# Shaping a Nanobody Against a CBS Domain-Containing Protein

The surface that this nanobody covers is a largely polar patch on a CBS domain-containing protein from Hyphomicrobiales. Loops, helices and strands all contribute to it, mixing aspartates and glutamates with arginines, histidines and a few nonpolar side chains.

Target sequence: MHQFLEQTVDRYMTRDVRTVSCDLTMDKLNDLFASDDFNAYPVVDDQREAIGLVTKFDFLKCFAITLSSVVPHYDELMRRAVSDVMIHEFIYVGPTTKLARVLQLMVEHRLRSIPVMGGGRNLVGIISREDVMRALRDSTRGD

Starting nanobody (VHH): EVQLVESGGGVVQPGGSLRLSCVASRITRKLYSMAWYRQTPGNQRDWLATILSSGDANYADSVKGRFTVSRDNAKNTVYLQMNSLRPEDTALYYCRDSVYGYWGQGTLVTVSS

Folding the sequences together gives this model.
Amino acid sequence: MHQFLEQTVDRYMTRDVRTVSCDLTMDKLNDLFASDDFNAYPVVDDQREAIGLVTKFDFLKCFAITLSSVVPHYDELMRRAVSDVMIHEFIYVGPTTKLARVLQLMVEHRLRSIPVMGGGRNLVGIISREDVMRALRDSTRGD
Amino acid sequence: EVQLVESGGGVVQPGGSLRLSCVASRITRKLYSMAWYRQTPGNQRDWLATILSSGDANYADSVKGRFTVSRDNAKNTVYLQMNSLRPEDTALYYCRDSVYGYWGQGTLVTVSS
Repeated sequence: MHQFLEQTVDRYMTRDVRTVSCDLTMDKLNDLFASDDFNAYPVVDDQREAIGLVTKFDFLKCFAITLSSVVPHYDELMRRAVSDVMIHEFIYVGPTTKLARVLQLMVEHRLRSIPVMGGGRNLVGIISREDVMRALRDSTRGD
Repeated sequence: EVQLVESGGGVVQPGGSLRLSCVASRITRKLYSMAWYRQTPGNQRDWLATILSSGDANYADSVKGRFTVSRDNAKNTVYLQMNSLRPEDTALYYCRDSVYGYWGQGTLVTVSS
């Protein structure tokens, strides 16, 4: 447990982050969710700065029927840009953030993964619940 | 932050045409995806069209074939050409920066005889 408190995000994060362009359409995002089995994609601009986050949940929310809404036109929604529906203000951490802080954020906000940002909005990785669990296992083994 | 200013609204007869403009200022990088919406009193804003940074455009079924969105990146301006206007097109028209989520103030279009 003491080793876990000393660990930082950069040791356990995934560096090869799968991202989507802000100009990607919802139908192409649907294809990615079907093929890659990821729950979320950071949305980046042409300089790889993270500008948003889109999850399977956010995608599905676009099709939800509410008492106050007319049923959305499926084909119209599929033609819209990801940037039209993405989360703009998302939780992120830095590479030197302690894993204990990441765990607090995941529990408090019920997050499955958190983008890792370097200087400015430069996306450098993503850290998942599985990554944090791996760090816990490593710490309990005394490695 | 980006500022968006719509213009070109006015009163037009049914079957007429109008061209709306949306000029963006305070841009730190460039314009990415931009969209047009409209709103009638007591209703939510309805999506009309999105133009991608590539210039590719998508339209709501209600306006497809009558409205055309275009952009002039040198002027940081997005246009909405509205043809074959109908009384139900009467609304406050907004442009939106989809990437940063900013809205313009709106420009009023009235279609009446």

Residues are numbered sequentially along each chain, not by an antibody convention. Every structure and binding outcome here comes from computation rather than experiment.

The nanobody uses all three complementarity-determining regions (CDRs). CDR1 faces the target's Cys22, Asp23, Asp45, Asp46 and Glu49, CDR2 reaches Asp23, Arg79 and Asp84, and CDR3 lies near Ile51, Ser83, Asp84 and His88. Framework residues meet the target's Glu76, Arg79 and Arg80. Each mutant is made from, and compared with, the baseline: the best design so far, initially the starting nanobody.

## 1. V99I

V99I, in CDR3, is predicted to leave binding about the same, so the baseline stands. The binder's Val99 rests against the target's Cys22 and Ile51, and its backbone hydrogen-bonds to His88. Isoleucine, one carbon larger, keeps only the Ile51 contact, and the neighboring Ser98 loses its hold on the target's Asp84. The contacts do not explain why these losses cost so little.

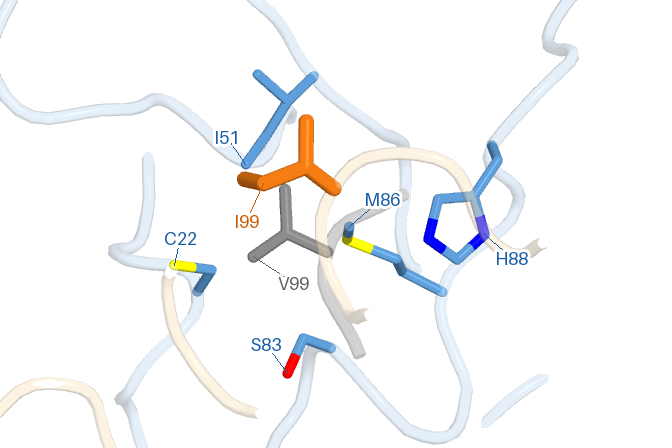
V99I near the target's Cys22, Ile51 and His88, with the old side chain gray, the new one orange and target residues blue. Throughout, dashed lines are the polar contacts of just the one model drawn; the discussion ignores those that don't recur across predictions.

## 2. S98K

The CDR3 mutant S98K ranks lower and is set aside. The binder's Ser98 fits against the target's Ser83 and Asp84, hydrogen-bonding to Asp84 and, through its backbone, to His88. Lysine might seem a natural partner for an aspartate, but the mutant cannot be placed reliably on the target. A long side chain probably does not fit where serine sits so closely.

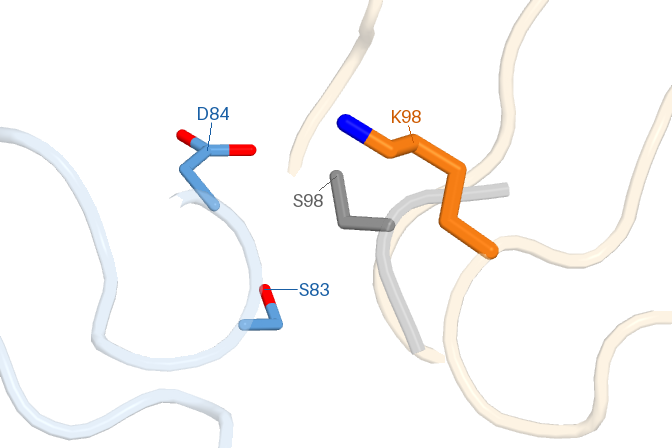
S98K beside the target's Ser83 and Asp84.

## 3. T50L+Y59S+S98R

T50L+Y59S+S98R, spanning CDR2 and CDR3, is predicted to diminish binding and is not kept. In the baseline, the binder's Thr50 and Ser98 both hydrogen-bond to the target's Asp84, while the backbone of Tyr59 bonds to the target's Arg79. Leucine and arginine remove both hydroxyls facing Asp84, a plausible cause. With three substitutions and no dependable model of the complex, however, none can be singled out.

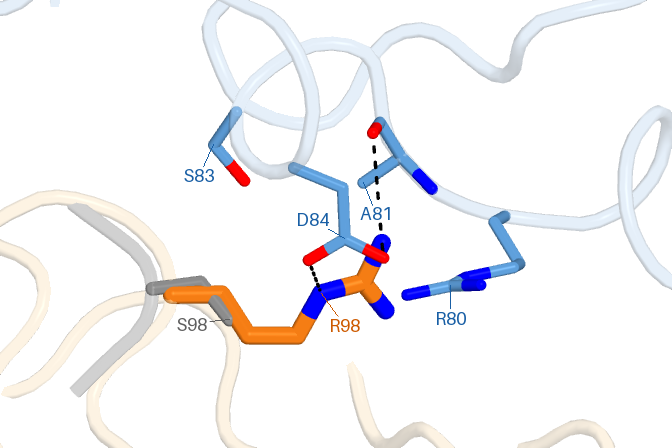
S98R with the target's Arg80, Ala81, Ser83 and Asp84.

## 4. K30Y+T50R+S98N

With one substitution in each CDR, K30Y+T50R+S98N is predicted to bind far worse, and the baseline is unchanged. Tyrosine cannot reproduce the salt bridge from the binder's Lys30 to the target's Asp46. The same two partners of the target's Asp84 are replaced again, and the new Arg50 may be repelled by the target's Arg79 and Arg80. These remain inferences, because the bound arrangement is uncertain.

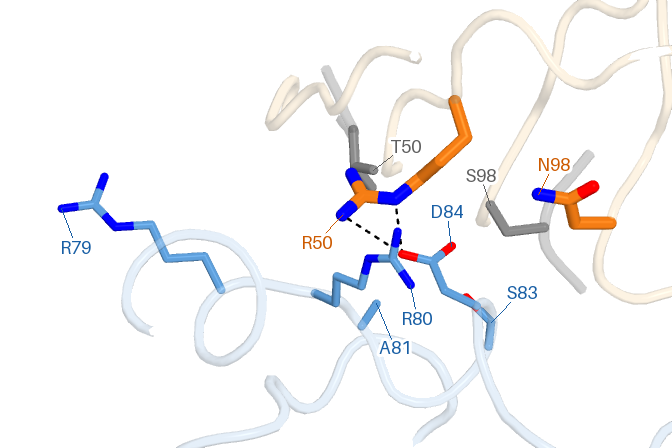
S98N and T50R near the target's Arg79, Arg80, Ser83 and Asp84.

## 5. S53L

S53L, in CDR2, is predicted to be harmful and is dropped. The binder's Ser53 hydrogen-bonds to Asp23 in a target loop. The leucine mutant yields no trustworthy complex, but chemistry suggests a reason: a bulky hydrocarbon cannot donate a hydrogen bond, and it may shield the carboxylate from water while offering nothing in return.

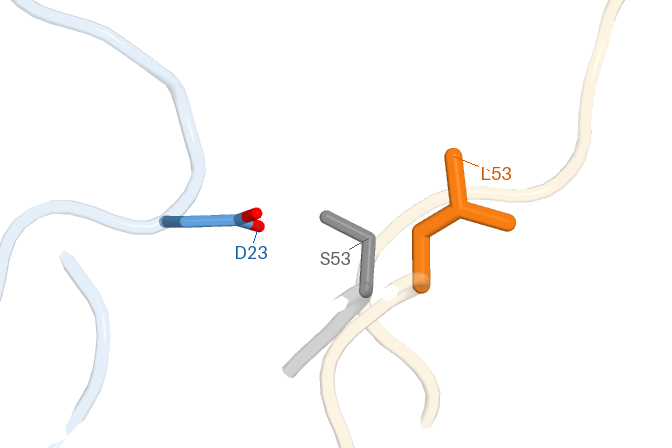
S53L next to the target's Asp23.

## 6. Y32L

Y32L, in CDR1, is predicted to boost binding and becomes the baseline. The binder's Tyr32 lies against the target's Cys22 and Asp45 and hydrogen-bonds to Asp46. Leucine keeps the first two contacts and gives up the bond. Elsewhere, the binder's Trp47 gains contact with the target's Glu76, while its Asn58 lets go of Arg79. A compact nonpolar side chain may suit the surface around Cys22 better than a ring, and a hydrogen bond that competes with water can be worth little.

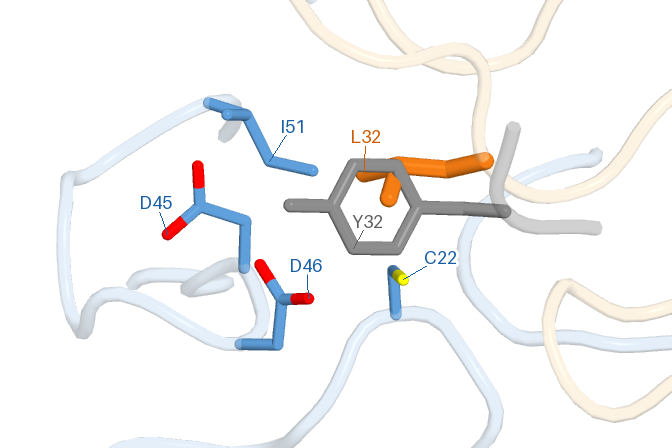
Y32L among the target's Cys22, Asp45, Asp46 and Ile51.

## 7. V99A

The CDR3 mutant V99A ranks far higher, so the baseline now carries Y32L+V99A. In the Y32L background, the binder's Val99 only grazes the target's Ile51 and His88, whereas Ala99 makes a backbone hydrogen bond to His88. The binder's Arg96 and Asn58 also gain hydrogen bonds to the target backbone, at Asp84 and Arg79 respectively, and its Ser98 settles against Ser83. Removing valine's branches seems to let the loop seat more closely, so that a smaller side chain improves its neighbors' contacts.

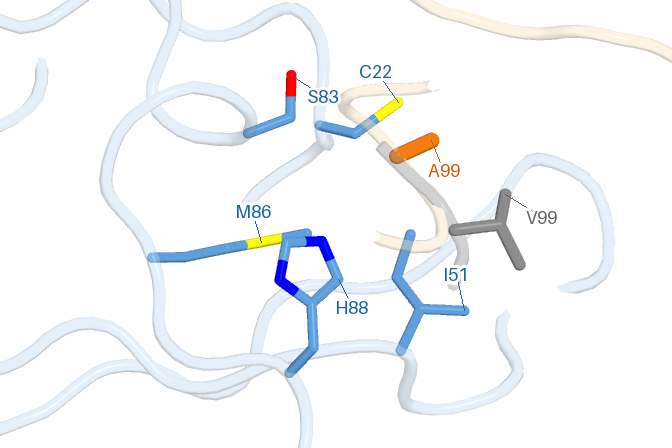
V99A with the target's Ile51, Ser83, Met86 and His88.

## 8. R29Y+L52H+A99W

A large loss of binding is predicted for R29Y+L52H+A99W, which alters all three CDRs and is discarded. In the baseline, the binder's Arg29 forms salt bridges with the target's Asp45 and Glu49, its Leu52 touches Asp23, and its Ala99 backbone bonds to His88. The mutant has no well-defined placement. Lost charge at position 29 and crowding by tryptophan at 99 are both plausible causes, but their effects cannot be separated.

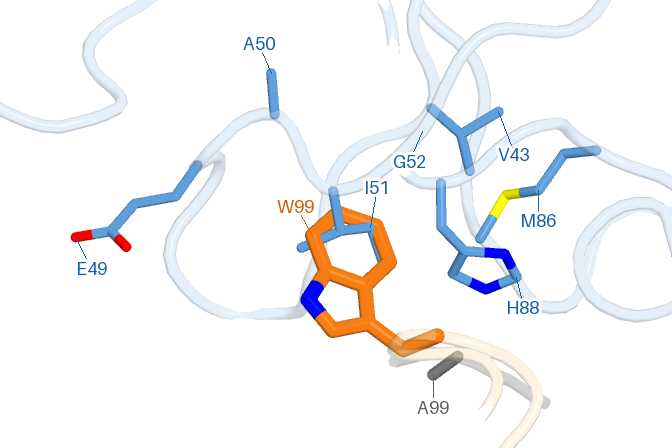
A99W, overlaid on the earlier design's pose, near the target's Ile51, Met86 and His88.

## 9. S98G

S98G, in CDR3, is predicted to bind worse, and serine stays. Glycine preserves the backbone hydrogen bond to the target's His88 but loses serine's contacts with Ser83 and Asp84. The binder also loses its Ala99 bond to His88 and its Lys30 salt bridge to Asp46. Since lysine ranks lower here too, the site appears to favor a side chain that is small yet able to hydrogen-bond.

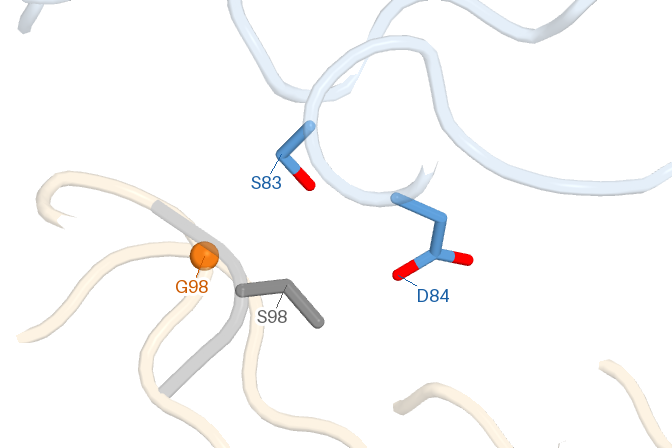
S98G beside the target's Ser83 and Asp84.

## 10. G101P

G101P, also in CDR3, is predicted to be very harmful and is not adopted. The binder's Gly101 hydrogen-bonds to the target's His88 through its backbone. Proline has no amide hydrogen to donate, and its ring restricts the shapes a loop can take. Either property could upset this contact, although the modelled complex is too uncertain to show which matters.

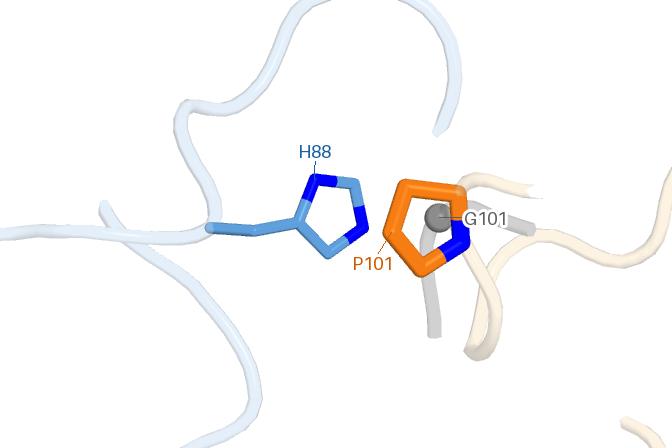
G101P next to the target's His88.

## 11. S54D

The CDR2 substitution S54D is predicted to be harmless but no help, leaving the baseline in place. The binder's Ser54 hydrogen-bonds to the target's Asp23 through its backbone, while Asp54 merely brushes that residue. Two nearby carboxylates might be expected to repel, so the result suggests that this side chain points mostly toward solvent.

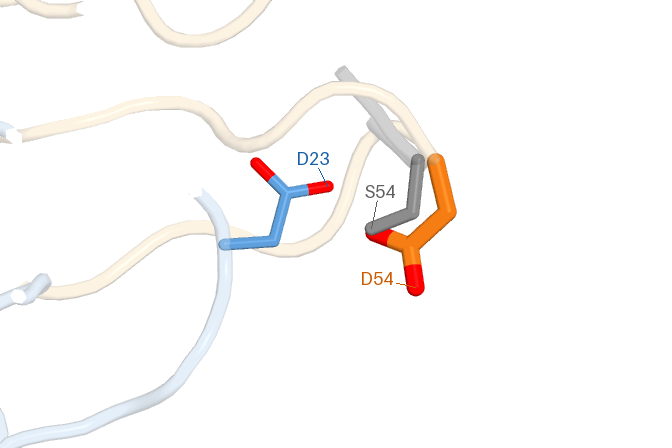
S54D near the target's Asp23.

## 12. Y100R

Y100R, in CDR3, ranks about level with the baseline and is not carried forward. The binder's Tyr100 hydrogen-bonds to the target's Asp45 and leans on Ile51. Arginine exchanges both contacts for a salt bridge with Asp45. The charge pairing apparently makes up for the lost packing without exceeding it.

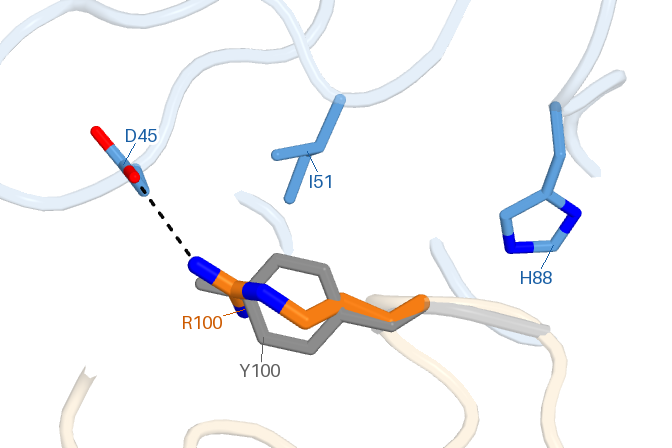
Y100R with the target's Asp45, Ile51 and His88.

## 13. S54L

Little change in binding is predicted for S54L, and the baseline keeps its serine. As with aspartate, the backbone hydrogen bond from this CDR2 position to the target's Asp23 gives way to a glancing contact. That charged and nonpolar replacements fare alike suggests a peripheral position, in contrast to the adjacent Ser53, where leucine is predicted to be harmful.

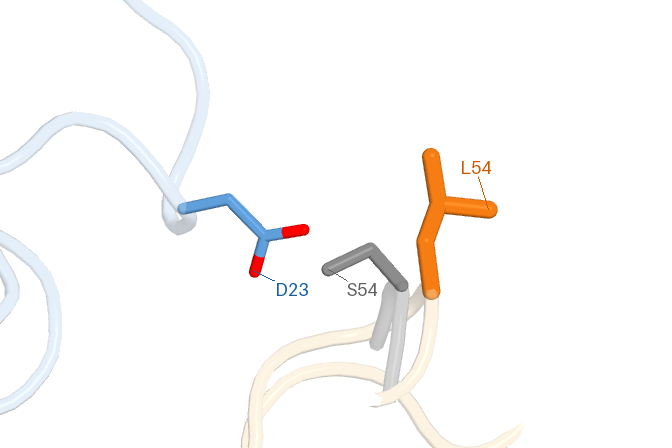
S54L near the target's Asp23.

## 14. Y59Q

Y59Q, in CDR2, is predicted to be neutral, so tyrosine remains. The binder's Tyr59 hydrogen-bonds to the target's Arg79 through its backbone, and Gln59 does the same. A main-chain contact can survive a change of side chain provided the local shape holds, which probably explains the tolerance.

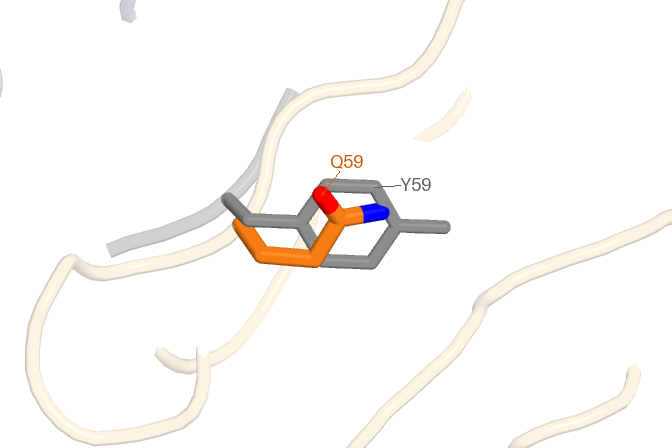
Y59Q, with no target residue close enough to be drawn.

## 15. S98R+A99V+Y100K

The CDR3 mutant S98R+A99V+Y100K ranks far lower and is rejected. It replaces the serine that bonds to the target's Asp84, the alanine whose backbone bonds to His88, and the tyrosine that meets Asp45 and Ile51. No reliable bound structure emerges. The single substitutions cast suspicion on bulk at binder positions 98 and 99, and added positive charge evidently does not rescue this combination, even on an acidic surface.

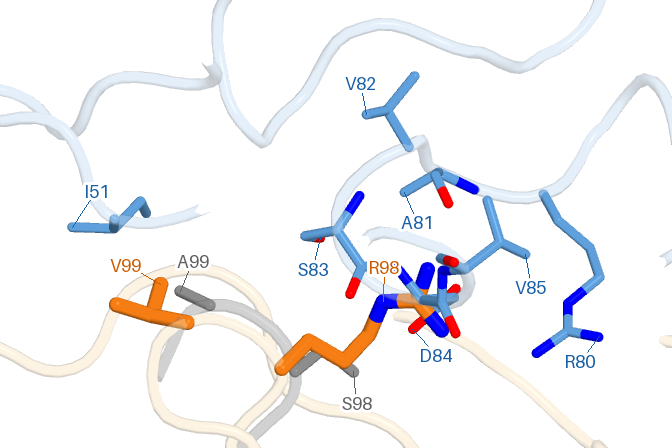
S98R and A99V, overlaid on the earlier design's pose, near the target's Ile51, Ser83 and Asp84.

## 16. Y100T

Y100T is predicted to diminish binding, and the baseline holds. In place of tyrosine's contacts with the target's Asp45 and Ile51, threonine only skims His88. Neighboring CDR3 contacts loosen too: Ser98 no longer nestles against the target's Asp84, and Ala99 loses its bond to His88. Because arginine is tolerated, the likely requirement is a polar group with enough reach to meet Asp45.

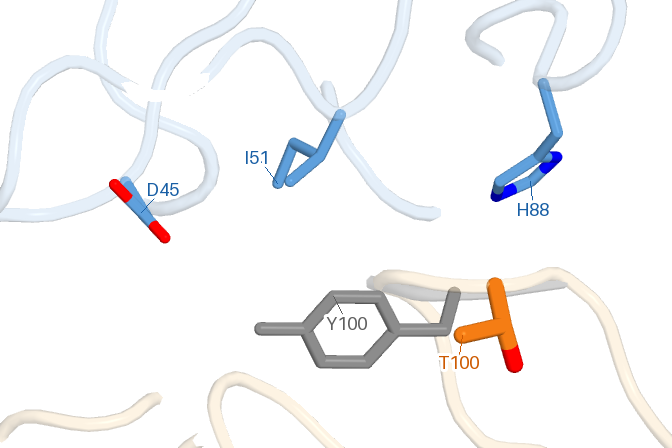
Y100T with the target's Asp45, Ile51 and His88.

## 17. K30R+S33V+G101N

K30R+S33V+G101N, spanning CDR1 and CDR3, is predicted to bind better and becomes the baseline. The binder's Arg30 retains lysine's salt bridge with the target's Asp46. Ser33, which in the preceding baseline hydrogen-bonds to the target's Ser83, becomes a valine that sits against Cys22 and Asp23. Asn101 rests on the target's His88 in place of glycine's backbone bond. The added packing may outweigh the lost bonds and a new like-charge approach between the binder's Arg96 and the target's Arg80, but no single substitution can take the credit.

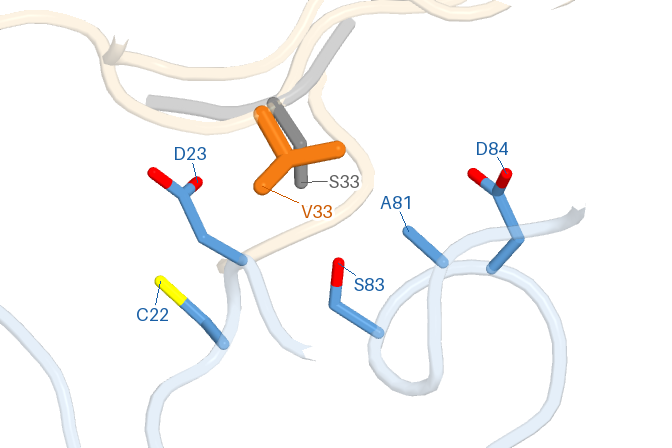
S33V near the target's Cys22, Asp23 and Ser83.

## What this target wants from a binder

The best design overall carries K30R+Y32L+S33V+V99A+G101N. It ranks far higher than the starting nanobody, and its interface is predicted with confidence.

Final sequence: EVQLVESGGGVVQPGGSLRLSCVASRITRRLLVMAWYRQTPGNQRDWLATILSSGDANYADSVKGRFTVSRDNAKNTVYLQMNSLRPEDTALYYCRDSAYNYWGQGTLVTVSS

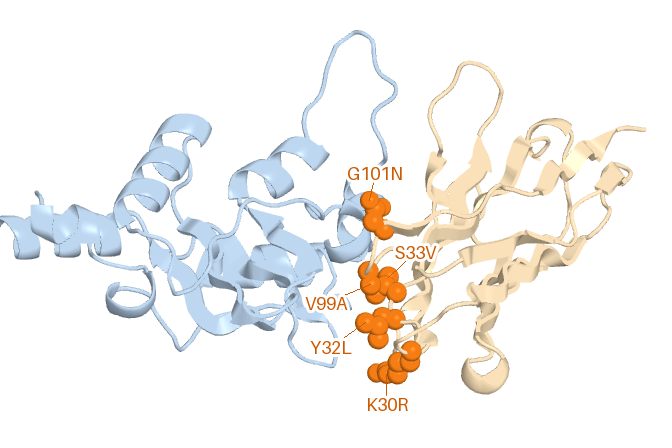
The final complex, with the target pale blue, the binder pale orange and side chains that differ from the start as orange spheres.

The predictions favor a closely fitting CDR3. On the binder, that means serine at 98 to bond with the target's Asp84, a small alanine at 99, and a long side chain at 100, tyrosine or arginine, to reach the target's Asp45. Glycine or asparagine can occupy 101, beside the target's His88.

In CDR1, the favored design sets positive charges at 29 and 30 against the target's Asp45, Asp46 and Glu49, and compact nonpolar residues at 32 and 33 against Cys22, although only Leu32 is tested alone. In CDR2, it keeps the hydroxyls of Thr50 and Ser53 for the target's Asp84 and Asp23, while positions 54 and 59 tolerate change.

The predictions argue against lysine or glycine at binder position 98, leucine at 53, threonine at 100 and proline at 101. Bulky replacements at 50 and tryptophan at 99 are also suspect, though seen only in combinations. On this acidic surface, the predictions favor close fit and well-placed polar groups over simply adding positive charge.